# Reshaping a nanobody against a DUF1987 protein

A glutamate sits among oily side chains and lysines at a largely helical site on our target, a DUF1987 domain-containing protein from a Bacteroidota bacterium. The binder is a nanobody. Every structure and binding effect described here is predicted by computation, not measured.

Target sequence: MEKAIYFDATEDTPKVVLDKEKMKFEISGRSLPEDAEKFYETALNWMRNYANEPSSFTDFNINLEYFNSGSVKQVLKILITLEKVVKNGGKVSITWFYNQDDELMEIKGQEIKSILKIPFHLKIIE

Starting nanobody: QVQLQESGGGLVQPGGSLRLSCAASGTTVRIKVLGWYRQAPGKERELVASIFSDGITYYAESVEGRFTISRDNVKNTLYLQMNSLKPEDTAMYYCRDFSSKSWGQGTQVTVSS

Numbering runs sequentially along each chain rather than following an antibody scheme. The glutamate is target E111, which the binder meets with its CDR1 and CDR2 loops. Substitutions are always in the binder, and each is made on the running best, initially the starting nanobody.

## Design 1: F98Q

Compared with the running best, the F98Q variant is predicted to bind better. In CDR3, glutamine rests against target S114 and I115, just as phenylalanine does. A polar side chain may suit the serine's surroundings, although the contacts alone do not explain the gain. F98Q is carried forward.

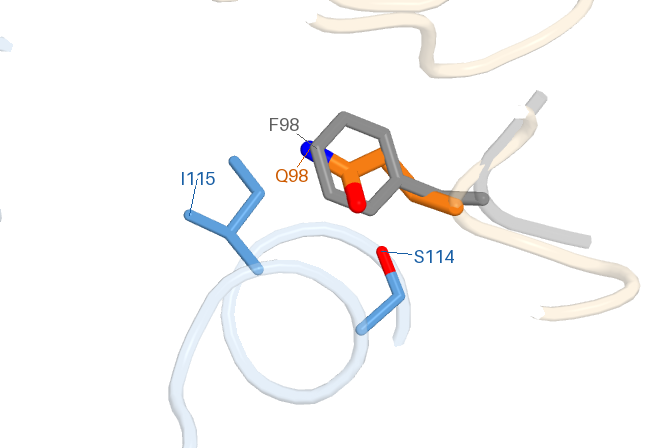
F98Q beside target S114 and I115, with the old side chain gray, the new one orange and target residues blue. These views use one predicted model apiece and draw its polar contacts as dashes; some don't hold up in repeat predictions, and the text doesn't count them.

## Design 2: F52R

Judged against the running best, F52R confers diminished predicted binding. The CDR2 phenylalanine lies against target L76, K108, E111, I112 and I115, a patch rich in hydrocarbon that probably accommodates arginine poorly. The binder docks differently, with R52 touching target Y66 and forming a salt bridge to E65, but approaching the like-charged R30.

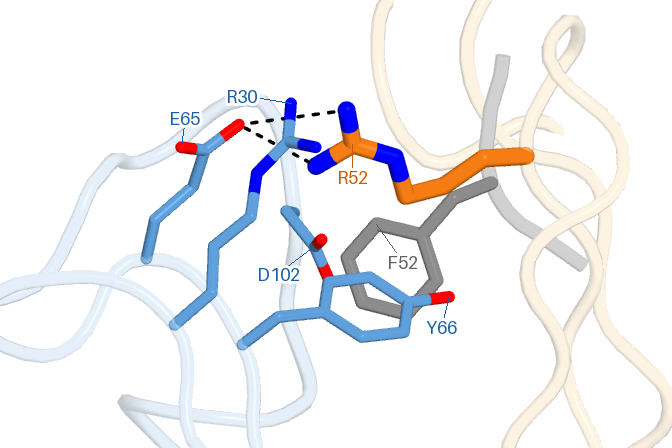
F52R with target R30, E65, Y66 and D102, the old binder overlaid on the new pose.

## Design 3: V33F and F52L

Together, V33F and F52L give weaker modelled binding than the running best. In CDR1, the larger F33 reaches the same target residues as valine, E111 and I115, while L52 retains only target K108. Crowding at one position or lost packing at the other could be responsible.

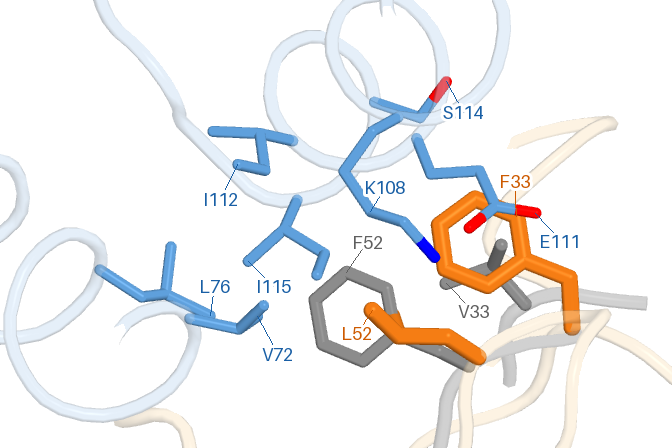
V33F and F52L amid target L76, K108, E111, I112 and I115.

## Design 4: Y58T

Y58T is expected to weaken binding. The CDR2 tyrosine spans target L76, K77 and I80. Threonine keeps L76 and picks up K73 but loses K77 and I80, suggesting that it is too short to cover this helical surface.

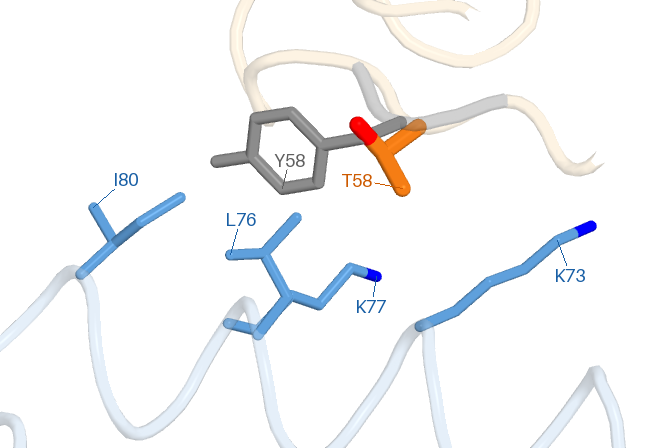
Y58T with target K73, L76, K77 and I80.

## Design 5: S53R and Y58L

The S53R/Y58L variant is predicted to leave the binder much less able to bind. In CDR2, R53 trades serine's hydrogen bond to target E111 for a salt bridge, while L58 holds only target I80. Binder F52 also slips off target K108, and binder D54 is no longer close to the like-charged E111. These electrostatic gains apparently cannot offset the other changes, though neither substitution is isolated.

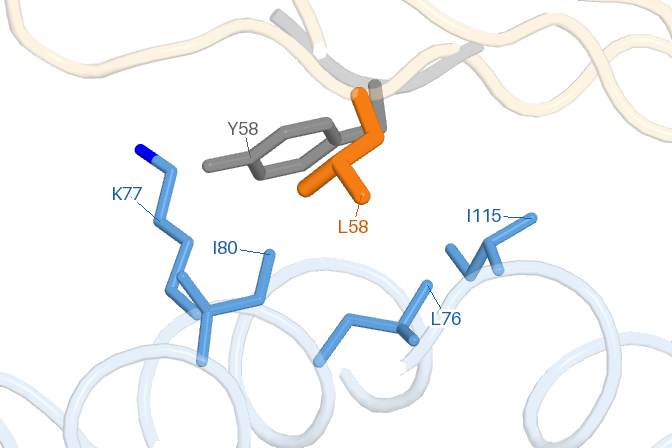
Y58L with target L76, K77, I80 and I115.

## Design 6: Y58W

Set beside the running best, the Y58W variant is computed to bind far worse. Tryptophan keeps all of tyrosine's partners and adds target K73, so lost contacts cannot explain the result. With smaller residues also faring poorly, tyrosine's particular shape or hydroxyl may matter.

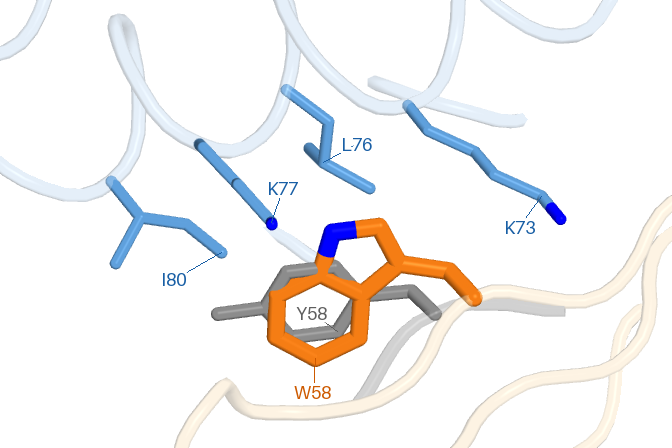
Y58W against target K73, L76, K77 and I80.

## Design 7: S53Y and D54V

S53Y with D54V confers sharply diminished predicted binding. These CDR2 substitutions remove serine's hydrogen bond to target E111 and aspartate's salt bridge to target K108. No reliable docking arrangement emerges, so the new side chains cannot be interpreted, but the original polar pair may help locate the loop.

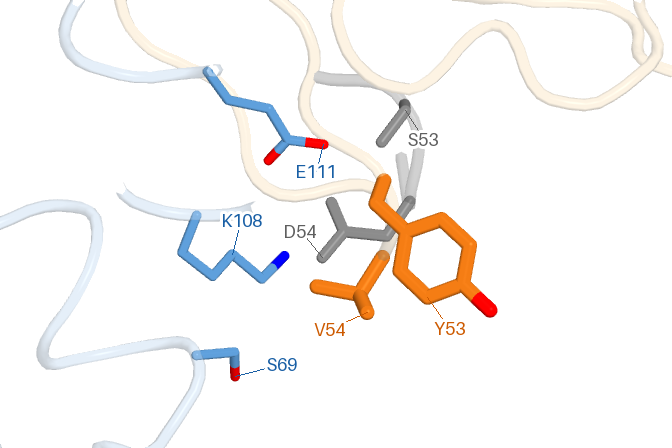
S53Y and D54V with target S69, K108 and E111.

## Design 8: T57P

The T57P variant and the running best bind about the same in the model. Threonine in CDR2 only grazes target K73, whereas proline settles against it, and binder F52 gains target V72. The extra packing brings no clear benefit, and T57 stays.

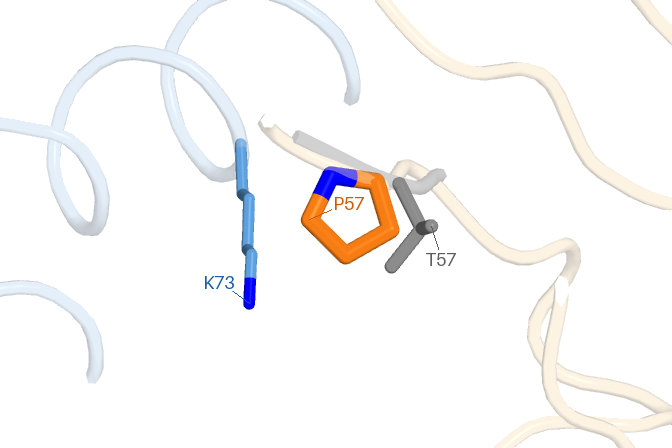
T57P beside target K73.

## Design 9: I56P

I56P is expected to weaken binding. The CDR2 isoleucine covers target S69, V72 and K73, but proline reaches only S69. Binder F52 gains target V72, and framework E64 gains a salt bridge to target K73. Even so, lost hydrophobic cover or proline's backbone constraint seems to cost more.

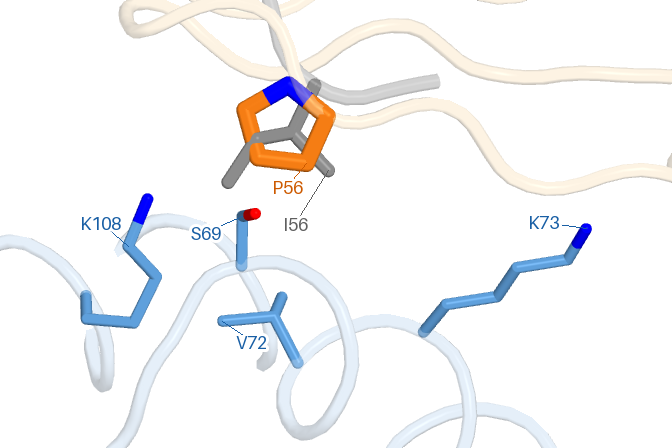
I56P with target S69, V72, K73 and K108.

## Design 10: F52Q and S53K

The F52Q/S53K variant is predicted to leave the binder far less able to bind. The nanobody shifts to another pose, in which Q52 leaves the hydrophobic patch for target Y66, and K53, replacing the serine bonded to target E111, finds no lasting partner. As with F52R, a polar residue at 52 accompanies relocation, although S53K may contribute here.

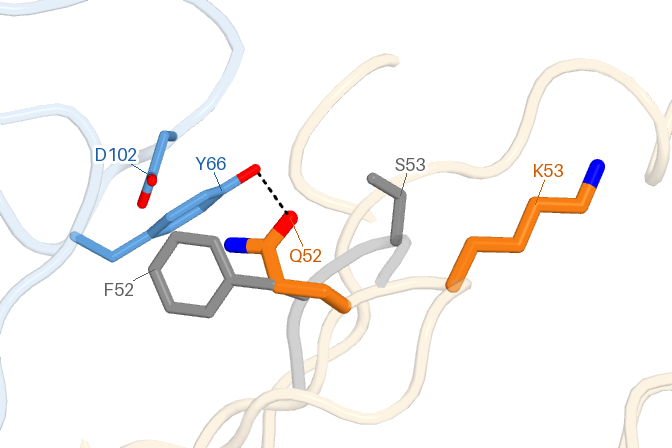
F52Q and S53K with target Y66 and D102, the old binder overlaid on the new pose.

## Design 11: Q98G

Compared with the running best, the Q98G variant has worse predicted binding. Glycine gives up glutamine's packing on target S114 and I115, merely brushing S114. Framework R45 gains a backbone hydrogen bond with target K117, but binder Y58 loses target K77. Position 98 seems to need a side chain that reaches the helix.

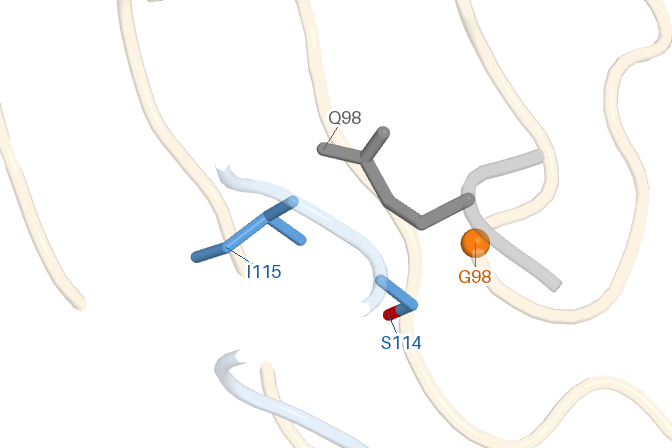
Q98G near target S114 and I115.

## Design 12: S50T and F52L

Judged against the running best, S50T with F52L confers greatly improved predicted binding. In CDR2, threonine's extra methyl group turns a glancing contact with target I115 into packing. L52 also rests on I115 but gives up phenylalanine's wider coverage. Since F52L fares poorly alongside V33F, its value may depend on its neighbors, and neither substitution can take sole credit. Both are carried forward.

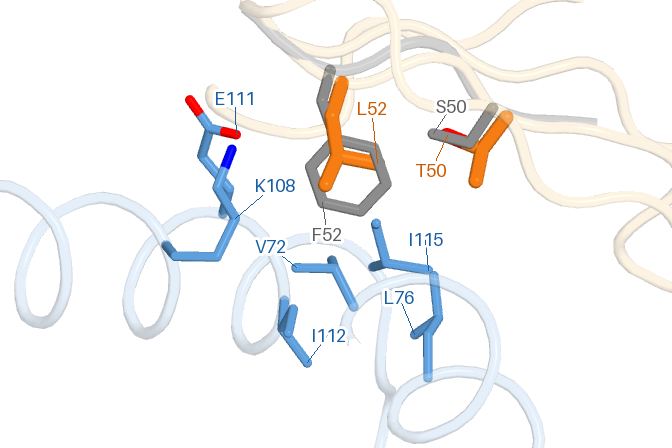
S50T and F52L amid target V72, L76, K108, E111, I112 and I115.

## Design 13: S53D and R96S

With S53D and R96S, the variant binds much more weakly than the running best in the model. D53 replaces serine's backbone and side-chain hydrogen bonding to target E111 with a like charge nearby. In CDR3, S96 loses arginine's faint contact with target S114. Repulsion is a plausible cause, though R96S may also matter.

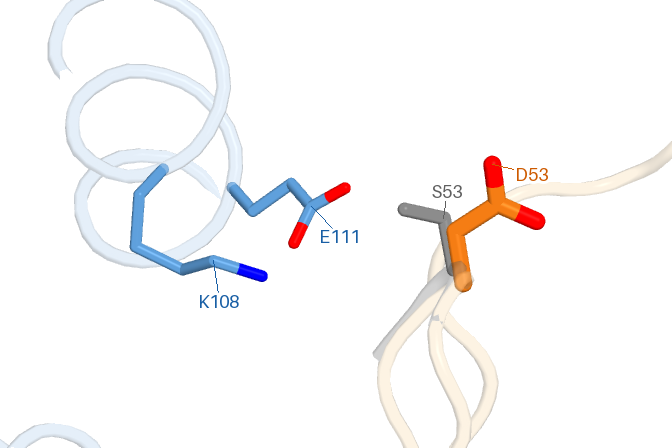
S53D with target K108 and E111.

## Design 14: S99K

S99K is expected to leave binding essentially as is. Serine and lysine alike only skim target S114, so this CDR3 position appears peripheral. The running best keeps S99.

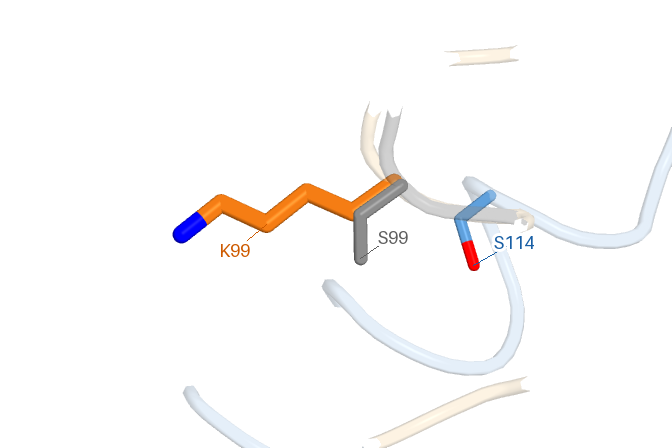
S99K near target S114.

## Design 15: V33I

The V33I variant is predicted to leave the binder less able to bind. Isoleucine meets target E111 and I115, as valine does, so the contacts offer no explanation. Space in CDR1 may be tight here, which would also fit the result with V33F and F52L.

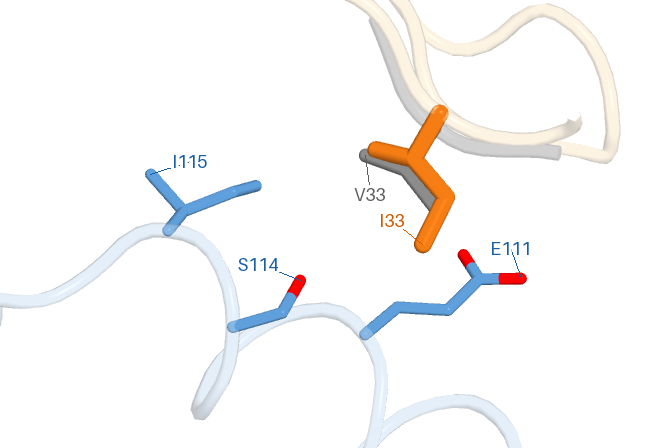
V33I with target E111, S114 and I115.

## Design 16: I31G and S99K

Set beside the running best, the I31G/S99K variant is computed to bind better. Position 31 in CDR1 makes no persistent target contact before or after, and position 99 still only skims target S114. Because S99K alone is about neutral, the gain points to I31G, alone or in combination, perhaps through altered loop shape. Both are carried forward.

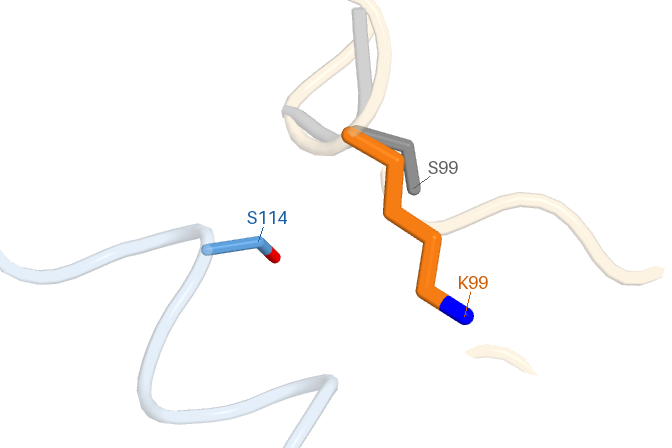
S99K beside target S114.

## Design 17: L52G

Judged against the running best, L52G confers greatly diminished predicted binding. Leucine now makes only light contact with target V72, K108, E111 and I115, yet with glycine the model finds no dependable pose. The side chain may fill space or steady CDR2 more than its contacts suggest.

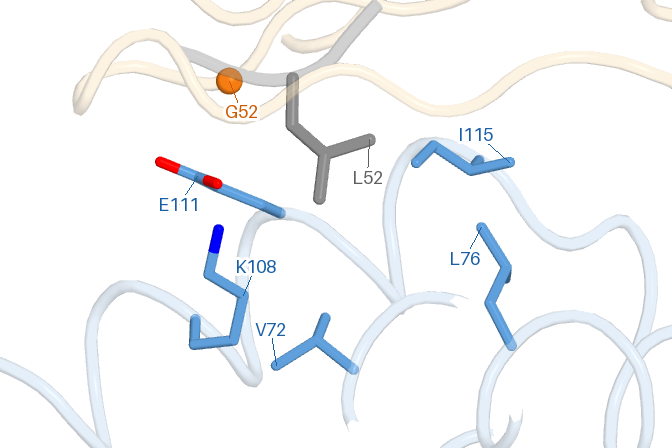
L52G with target V72, L76, K108, E111 and I115.

## What this target wants from a binder

The best design overall comes from design 16 and carries I31G, S50T, F52L, F98Q and S99K. It is predicted to bind far better than the starting nanobody, with a confidently modelled interface.

Final nanobody: QVQLQESGGGLVQPGGSLRLSCAASGTTVRGKVLGWYRQAPGKERELVATILSDGITYYAESVEGRFTISRDNVKNTLYLQMNSLKPEDTAMYYCRDQKSKSWGQGTQVTVSS

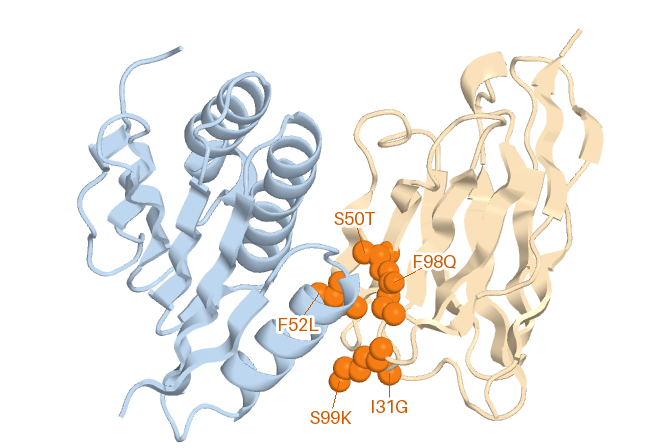
The final complex, with the target pale blue, the binder pale orange and side chains that differ from the start as orange spheres.

The predictions favor modestly sized side chains around target I115: valine at binder position 33, threonine at 50 paired with leucine at 52, and glutamine at 98. Across target V72, K73, L76, K77 and I80, they favor hydrophobic cover from binder I56 and Y58. Away from direct contact, glycine appears useful at 31.

The favored design also keeps its polar links. Binder S53 hydrogen-bonds to target E111, and binder D54 pairs with target K108 despite lying near E111. Framework E61 and E64 form salt bridges to target R48 and K77, respectively, though neither is tested by substitution.

The predictions argue against enlarging position 33, placing polar residues or glycine at 52, introducing proline at 56, removing the side chain at 98, or replacing Y58 with something smaller or larger. Charged or bulky residues at 53 also look unfavorable, although each appears only alongside another substitution. At this site, added contacts alone are a poor guide to predicted binding.